The surface this binder covers is mostly β-strand, with one short loop beside it. Some of it is greasy, one part carries a pair of acidic residues, and the loop offers exposed backbone. It belongs to GrlR, a negative regulator of type III secretion, from an unclassified Candidatus Kentron bacterium; the chain shown may be only one domain. The binder is a nanobody, numbered sequentially along its chain, as is the target.

Target: MSNILNGLWTVAFETTMDRYGRGVVVIDNDRVLGGDAGYYYSGTCHITENKLDIDLMIIRYSPNDISVFGNLDHFQLKINGQFDEREFTAIGNIPDIPEISDMGIIIRGTKKEDLA
Starting design: DVQLVESGGGSVQAGGSLRLSCAASGKTFSIWSMGWFRQAPGKEREGVAAGYTLNGLTYYADSVKGRFTVSLDNAENTVYLQMNSLKPEDTALYYCAAATSLTKRLLIPSVYDYWGQGTQVTVSS

Modelled complex:
């Protein structure tokens, strides 16, 4: 169902408190899998016209790394954005942690390869 | 193009309340954020309250936090500003604004592409 977004993507993200990060994700239909140097990502993707909604669990796998959101072992990230074939732009938040629930994260993705 | 029409301004005594409305029309699908700005005579335009249309996160200037509430109604393409416990210092021309680029700086006027004509709010002692 999400064939147009299927691919390998690089992502760059920054929080509204000027913290920056980069990662890699694969979108394969309704699944999103990826990671960065300290955390891996696992979740789902839904598309309505040009709008993109992603729900991710972000899980630490490197004990010495700290997320752009702080020293968290795991958290849910809700992502709402828009896309074309090669790029997406989105705003994300962490609704389940009250101390940072008003912190936004801007995410920009670029498709690097289609899935075979 | 986006057109913005504000309403709800007026005069009120200190401690009173007002609710501003701003209706957006045109190419509203391109709007990433909407917000309220104000300008008092002899002062620069400043951000009051704003939010992202897609996820509803909102941000406030320190001077209004706890007194003002911004809300966005995407079904009606309308943003509201509920202003409670008004002070004479809140007297200003209030503008609605919309941004078509995603930014982390929602209270900065220069990131906004479309502006309403403004509605006057006057708070007397």
């Amino acid at each position: 169902m999400s064939n147009i977004l299927n691919g390998l993507w690089t992502v760059a993200f920054e929080t509204t408190m000027d913290r920056y990060g980069r990662g890699v994700v694969v979108i394969d239909n309704d699944r999103v899998l990826g990671g960065d140097a300290g955390y891996y990502y696992s979740g789902t993707c839904h598309i309505t016209e040009n709008k993109l909604d992603i729900d991710l669990m972000i899980i630490r796998y490197s004990p010495n790394d700290i997320s752009v959101f702080g020293n968290l072992d795991h958290f849910q990230l809700k992502i709402n954005g828009q896309f074309d074939e090669r790029e997406f732009t989105a705003i994300g938040n962490i609704p389940d942690i009250p101390e940072i629930s008003d912190m936004g994260i801007i995410i920009r993705g670029t498709k690097k390869e289609d899935l075979a | 193009d986006v057109q913005l029409v504000e309403s709800g301004g007026g005069s009120v005594q200190a401690g009173g309340s007002l609710r501003l409305s701003c209706a957006a029309s045109g190419k509203t699908f391109s709007i990433w954020s909407m917000g309220w700005f104000r300008q008092a005579p002899g002062k620069e335009r400043e951000g009051v309250a704003a939010g992202y249309t897609l996820n509803g996160l909102t941000y406030y200037a320190d001077s209004v936090k706890g007194r003002f509430t911004v809300s966005l109604d995407n079904a009606e393409n309308t943003v509201y500003l509920q202003m409670n416990s008004l002070k004479p210092e809140d007297t200003a021309l209030y503008y609605c604004a919309a941004a078509t680029s995603l930014t982390k700086r929602l209270l900065i006027p220069s990131v906004y592409d479309y502006w309403g004509q403004g509605t006057q709010v006057t708070v007397s002692s």

In the starting design's modelled interface, the binder's W32 (CDR1) rests on the target's Q82 and T89. From CDR2, Y52 and N55 touch I91, L54 covers N80 and G81, L57 meets N93, and Y59 hydrogen-bonds to the backbone of D102 and G104. From CDR3, L102 sits against T89, A90 and I106, while its backbone hydrogen-bonds to R108. K104 lies along E14 and T16, forms salt bridges with E14 and D18, and hydrogen-bonds to Y20. R105 forms a salt bridge with D18.

Structures and outcomes here are all computed, and no experiment has yet checked any of them. Each mutant is compared with the baseline, the best design so far, which at first is the starting design.

## L54P in CDR2

Problem: The baseline's L54 lies against the target's N80 and G81. Is L54P a gain-of-affinity substitution?

Solution: No, it is predicted to reduce affinity, and by a large margin. The baseline stays as it was. The model gives no reliable placement for P54, so there are no new contacts to read. One likely reason is that proline's rigid ring restricts the loop backbone in a way leucine does not.

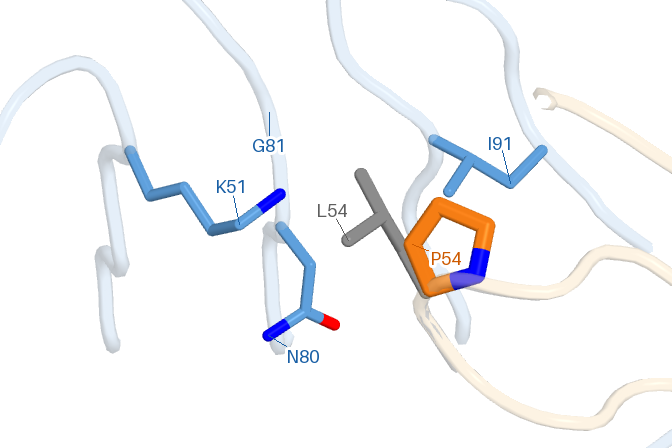
L54P laid onto the earlier design's pose, near target residues N80, G81 and I91, with the old side chain gray, the new one orange and the target's residues blue. Dashes in these pictures mark polar contacts in a single prediction; only those that persist from model to model count as bonds in the text.

## Y52L with L102W

Problem: This mutant changes two loops at once. Y52 touches the target's I91; L102 sits against T89, A90 and I106, and its backbone bonds to R108. Would Y52L and L102W together be a step backward for this binder?

Solution: Yes, binding is predicted to worsen greatly, and the baseline is kept. Neither new side chain is placed with confidence. Perhaps the much larger tryptophan does not fit where leucine sat, but Y52L also removes an aromatic ring, and this pair cannot separate the two effects.

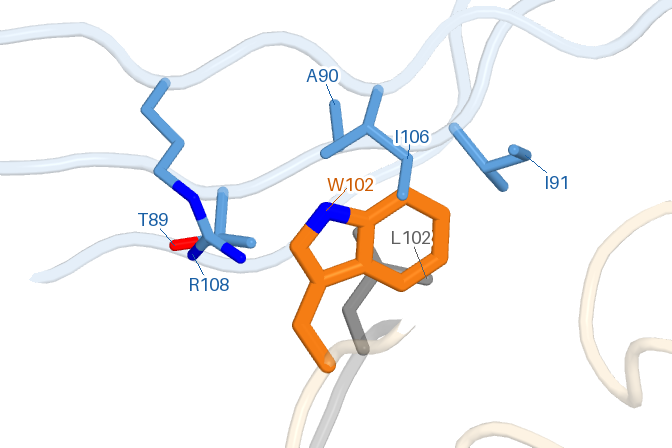
L102W, from the Y52L and L102W mutant, laid onto the earlier design's pose near target residues T89, A90, I106 and R108.

## L57I in CDR2

Problem: L57 touches the target's N93. Isoleucine has the same atoms as leucine, branched differently. Does L57I bring about stronger binding than that of the baseline?

Solution: No, binding is predicted to weaken, and sharply. L57 remains in the baseline. I57 has no dependable modelled position, so the contacts cannot say why. Size and greasiness hardly change, and simple chemistry offers no ready explanation either.

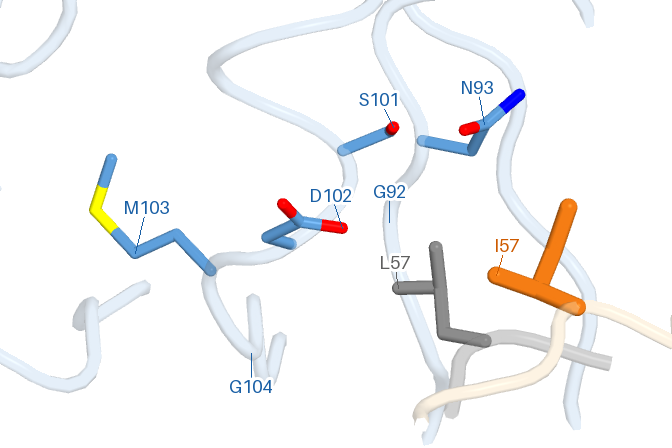
L57I near target residues N93, D102 and G104.

## L102Y in CDR3

Problem: L102 is the greasy contact to the target's T89, A90 and I106. Statement: L102Y would impair recognition of the target. True?

Solution: True, recognition is predicted to be badly impaired, so L102 stays. Y102 cannot be placed reliably. Tyrosine is bulkier than leucine and carries a polar hydroxyl, which probably suits this largely greasy contact less well. Here the mutation stands alone, so the loss belongs to position 102.

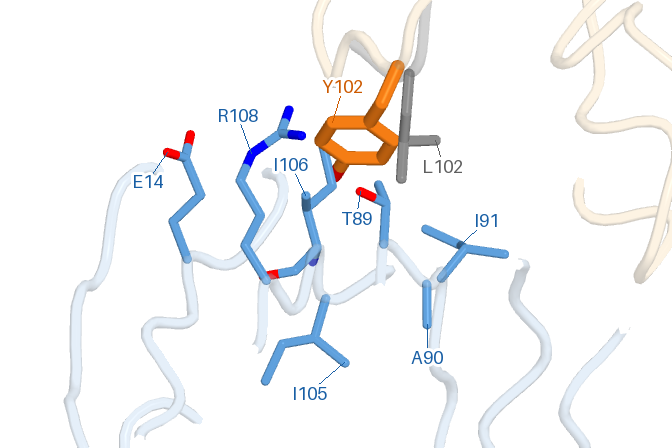
L102Y laid onto the earlier design's pose, near target residues T89, A90, I106 and R108.

## W32Y with L57F

Problem: W32 rests on the target's Q82 and T89, and L57 on N93. Classify the mutant carrying both W32Y and L57F as affinity-enhancing, affinity-reducing or neutral toward the target.

Solution: Affinity-reducing, by prediction, though the drop is less severe than those before it. The baseline is unchanged. Y32 keeps Q82 and T89 and adds a hydrogen bond to Q82. F57 reaches S101 as well as N93, and the binder's L54 gains A90 and I91. On contacts alone this mutant looks richer, so they don't explain its result, nor does the pair show which mutation costs more.

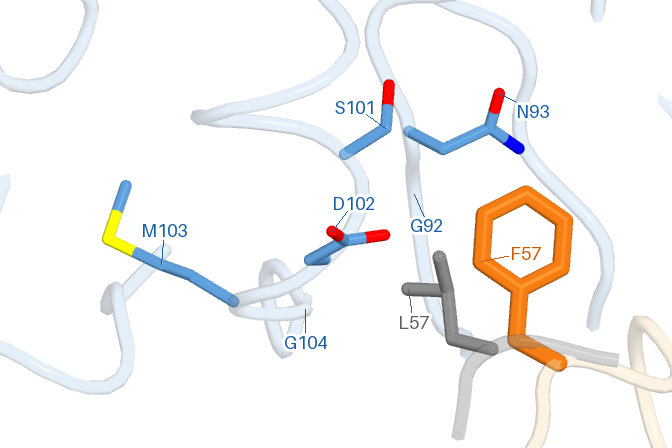
L57F, from the W32Y and L57F mutant, near target residues N93, S101 and D102.

## F29D with Y59Q

Problem: F29, in CDR1, only grazes the target's Q82. Y59 hydrogen-bonds through its side chain to the backbone of D102 and G104. Do F29D and Y59Q together give this binder better affinity for the target than the baseline has?

Solution: Yes, better affinity is predicted, and both mutations enter the baseline. The contacts don't account for it: D29 still only grazes Q82, while Q59 gives up both hydrogen bonds for a slight touch on T16. The gain belongs to the pair, since neither mutation is tried alone. It does suggest that Y59's hydrogen bonds are not essential in this setting.

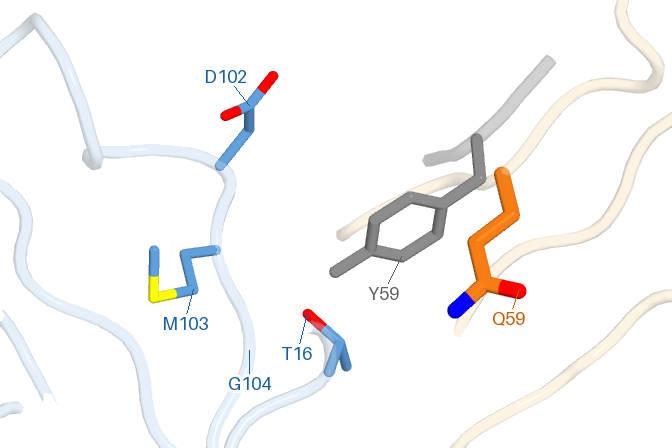
Y59Q, from the F29D and Y59Q mutant, near target residues T16, D102 and G104.

## W32M with L57W

Problem: In the new baseline, W32 still rests on the target's Q82 and T89, and L57 now touches D102 as well as N93. Is the combination of W32M and L57W a gain-of-affinity change?

Solution: No, it is predicted to reduce affinity heavily, and neither mutation is kept. Both new side chains lack a trustworthy placement. Methionine has no aromatic ring to replace tryptophan's broad face, and tryptophan is far larger than leucine; either could plausibly hurt, and the pair leaves the question open.

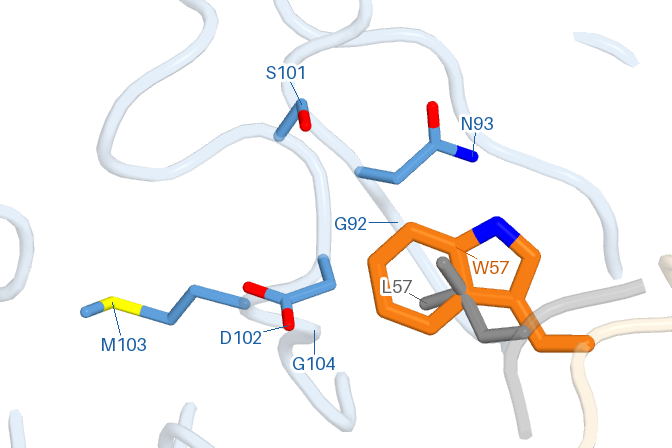
L57W, from the W32M and L57W mutant, near target residues N93, D102 and G104.

## Y52W with L54A

Problem: Y52 touches the target's I91, and L54 covers N80 and G81. This mutant enlarges one CDR2 side chain and shrinks the other. Would Y52W plus L54A be a step backward for this binder?

Solution: No, a step forward is predicted, and both mutations join the baseline. W52 keeps I91 and adds T16, while the small A54 makes only light contact with N80 and I91. A likely reading is that the larger aromatic surface at 52 makes up for what leucine gave at 54. The two arrive together, though, so the credit is shared.

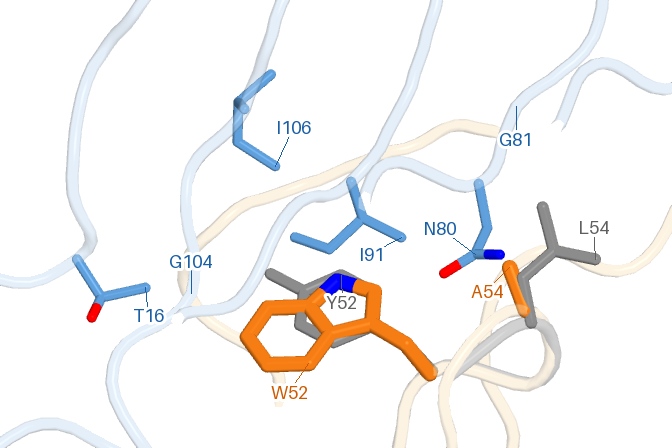
Y52W and L54A near target residues T16, N80, G81 and I91.

## N55Y in CDR2

Problem: N55 touches the target's I91. Does N55Y bring about stronger binding than that of the baseline?

Solution: No, binding is predicted to weaken greatly, and N55 stays. Yet Y55 touches K78, N80, I91, G92 and N93, and hydrogen-bonds to the backbone of I79 and N80. Elsewhere, D29's backbone bonds to K51 and W32 gains A90 and I91, but L102 loses A90 and K104 loses I106. Tyrosine's bulk may disturb those CDR3 contacts. Either way, a longer contact list does not mean better predicted affinity.

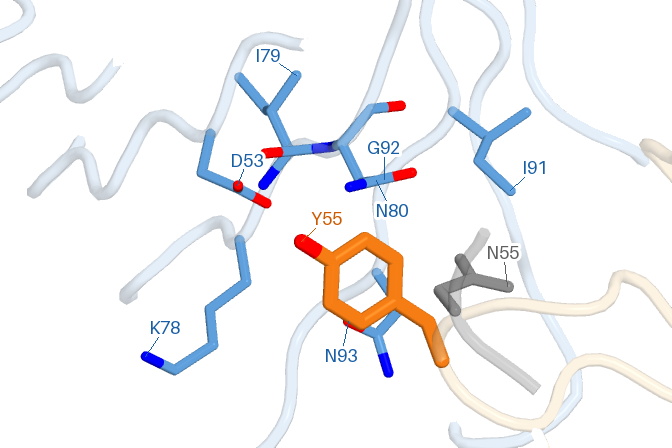
N55Y near target residues K78, I79, N80, I91 and N93.

## W32Y in CDR1

Problem: In the current baseline, W32 covers the target's G81, Q82 and T89. Statement: W32Y would impair recognition of the target. True?

Solution: True, recognition is predicted to be strongly impaired, so W32 is kept. Y32 retains only a faint touch on Q82. A54 gains N80, but W52 loses T16. Tyrosine's smaller aromatic surface probably cannot cover what tryptophan does. With no second mutation present, the loss traces to position 32.

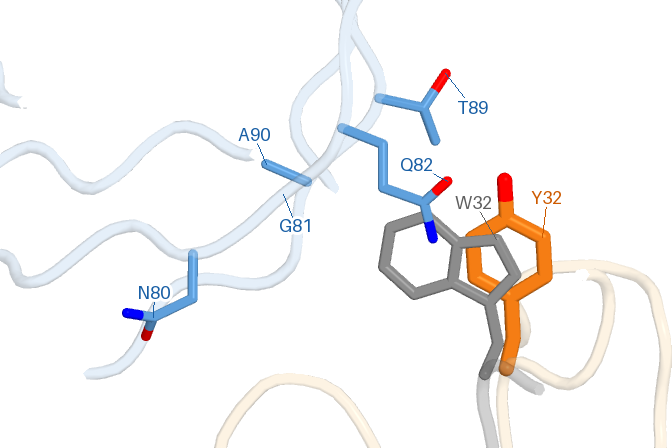
W32Y near target residues G81, Q82 and T89.

## L102E in CDR3

Problem: L102 sits against the target's T89, A90 and I106, with the positively charged R108 nearby. Classify L102E as affinity-enhancing, affinity-reducing or neutral toward the target.

Solution: Affinity-reducing, and strongly so by prediction; L102 stays. E102 does form a salt bridge with R108 and still touches T89, but it loses A90 and I106. W32 shifts from G81 and Q82 to A90 and I91, A54 gains N80, and W52 loses T16. The likely lesson is that one salt bridge does not repay placing a charge where a greasy side chain is wanted.

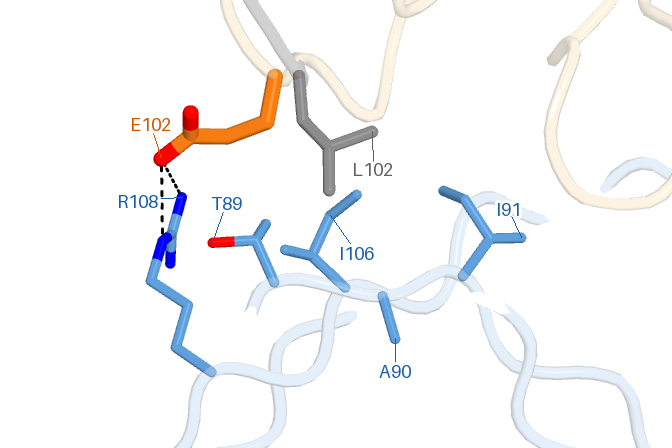
L102E near target residues T89, A90, I106 and R108.

## L57Q with L102D

Problem: L57 touches the target's N93 and D102; L102 touches T89, A90 and I106. Do L57Q and L102D together give this binder better affinity for the target than the baseline has?

Solution: No, much poorer affinity is predicted, and both leucines remain. Neither replacement has a reliable modelled position. Exchanging two greasy side chains for a polar one and a charged one plausibly weakens both contacts, but the share due to each is unknown.

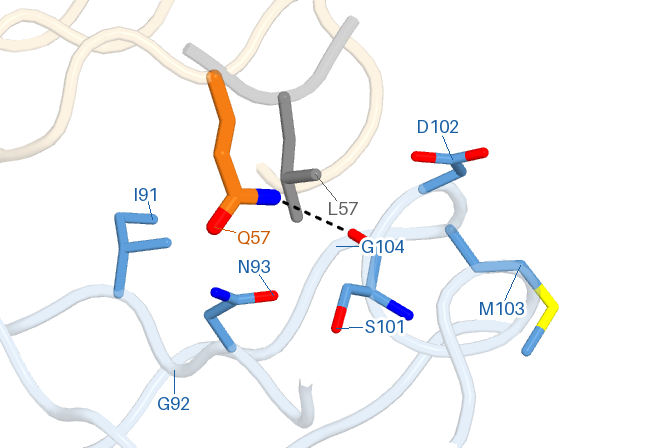
L57Q, from the L57Q and L102D mutant, near target residues N93, D102 and G104.

## T103A in CDR3

Problem: T103 makes only marginal contact with the target's I106. Is T103A a gain-of-affinity substitution?

Solution: No, affinity is predicted to be about unchanged, and the baseline keeps T103. A103 makes the same marginal contact with I106. With so little at stake at the interface, losing a small hydroxyl probably matters little.

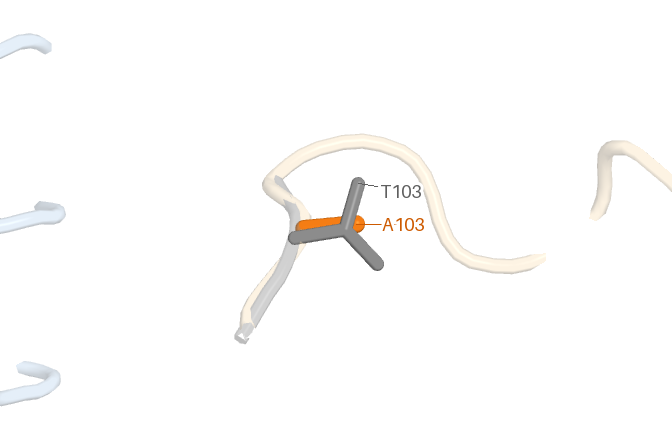
T103A, where no target residue lies close enough to be drawn.

## L57N in CDR2

Problem: L57 touches the target's N93 and D102. Would L57N be a step backward for this binder?

Solution: Yes, binding is predicted to worsen greatly, and L57 is kept. N57 hydrogen-bonds to N93 but loses D102, and W32 loses G81. Asparagine is smaller and more polar than leucine, and the single hydrogen bond apparently does not make up for the lost greasy surface.

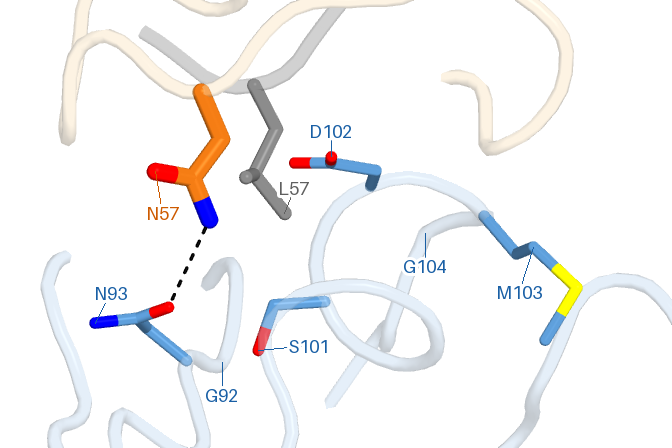
L57N near target residues N93, D102 and G104.

## L57I on the current baseline

Problem: L57 still touches the target's N93 and D102, but its surroundings now include D29, W52, A54 and Q59. Does L57I bring about stronger binding than that of the baseline?

Solution: Yes, stronger binding is predicted, and I57 enters the baseline. It keeps N93 and D102 and adds G104. W52 gains I105 and I106, and W32 gains I91 but loses G81, while L102 gives up T89 and A90. The same mutation is predicted to be harmful in the starting design, so its value seems to depend on its neighbors; the contacts do not show which one matters.

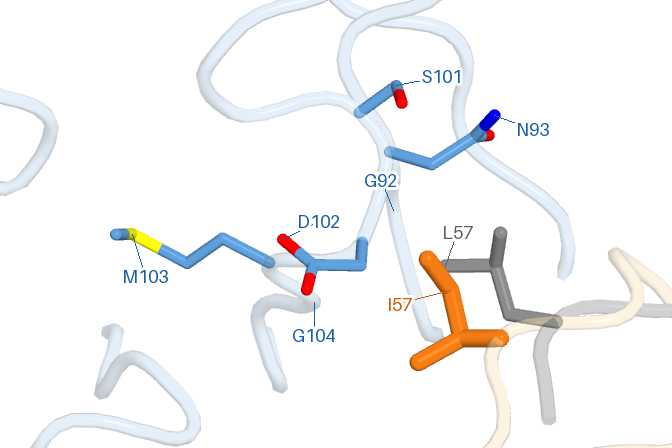
L57I near target residues N93, D102 and G104.

## What this target wants from a binder

The best design carries F29D, Y52W, L54A, L57I and Y59Q, and its predicted affinity is far better than the starting design's.

Final design: DVQLVESGGGSVQAGGSLRLSCAASGKTDSIWSMGWFRQAPGKEREGVAAGWTANGITQYADSVKGRFTVSLDNAENTVYLQMNSLKPEDTALYYCAAATSLTKRLLIPSVYDYWGQGTQVTVSS

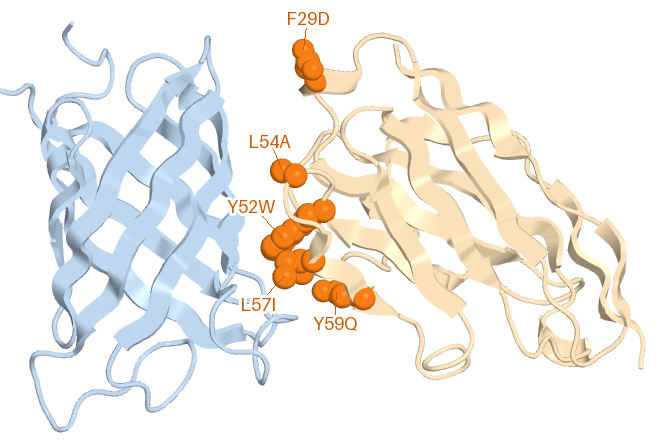
The whole final complex, with the target pale blue, the binder pale orange and the side chains that differ from the start shown as orange spheres.

The predictions favor a broad, greasy center. Position 32 wants tryptophan, which in the final model covers the target's Q82, T89, A90 and I91; tyrosine alone is costly there. Position 52 seems to suit tryptophan too, now touching T16, I91, G104, I105 and I106, although it arrives together with L54A. Position 102 wants leucine, here against I91 and I106. The larger, polar tyrosine and the charged glutamate both fail there, even though glutamate finds R108.

Position 57 wants a greasy side chain of moderate size. Isoleucine is favored beside the target's N93, D102 and G104, but only once the other changes are in place, and asparagine is clearly poor. The larger aromatics fare badly only in mutants that also change W32, so they remain less certain. Position 55 favors the modest asparagine, touching I91 and N93, over a bulky tyrosine.

Small alanine is acceptable at 54 beside W52, whereas proline is best avoided. Positions 29 and 59 accept aspartate and glutamine as a pair, and 103 tolerates alanine. At the acidic part of the surface, K104 pairs with E14 and D18, and R105 with D18. These positive charges suit their partners, but no mutant tests them, so keeping them is a sensible inference. Above all, the predictions reward fit over the number of contacts: added hydrogen bonds or a new salt bridge do not rescue a side chain of the wrong size or polarity.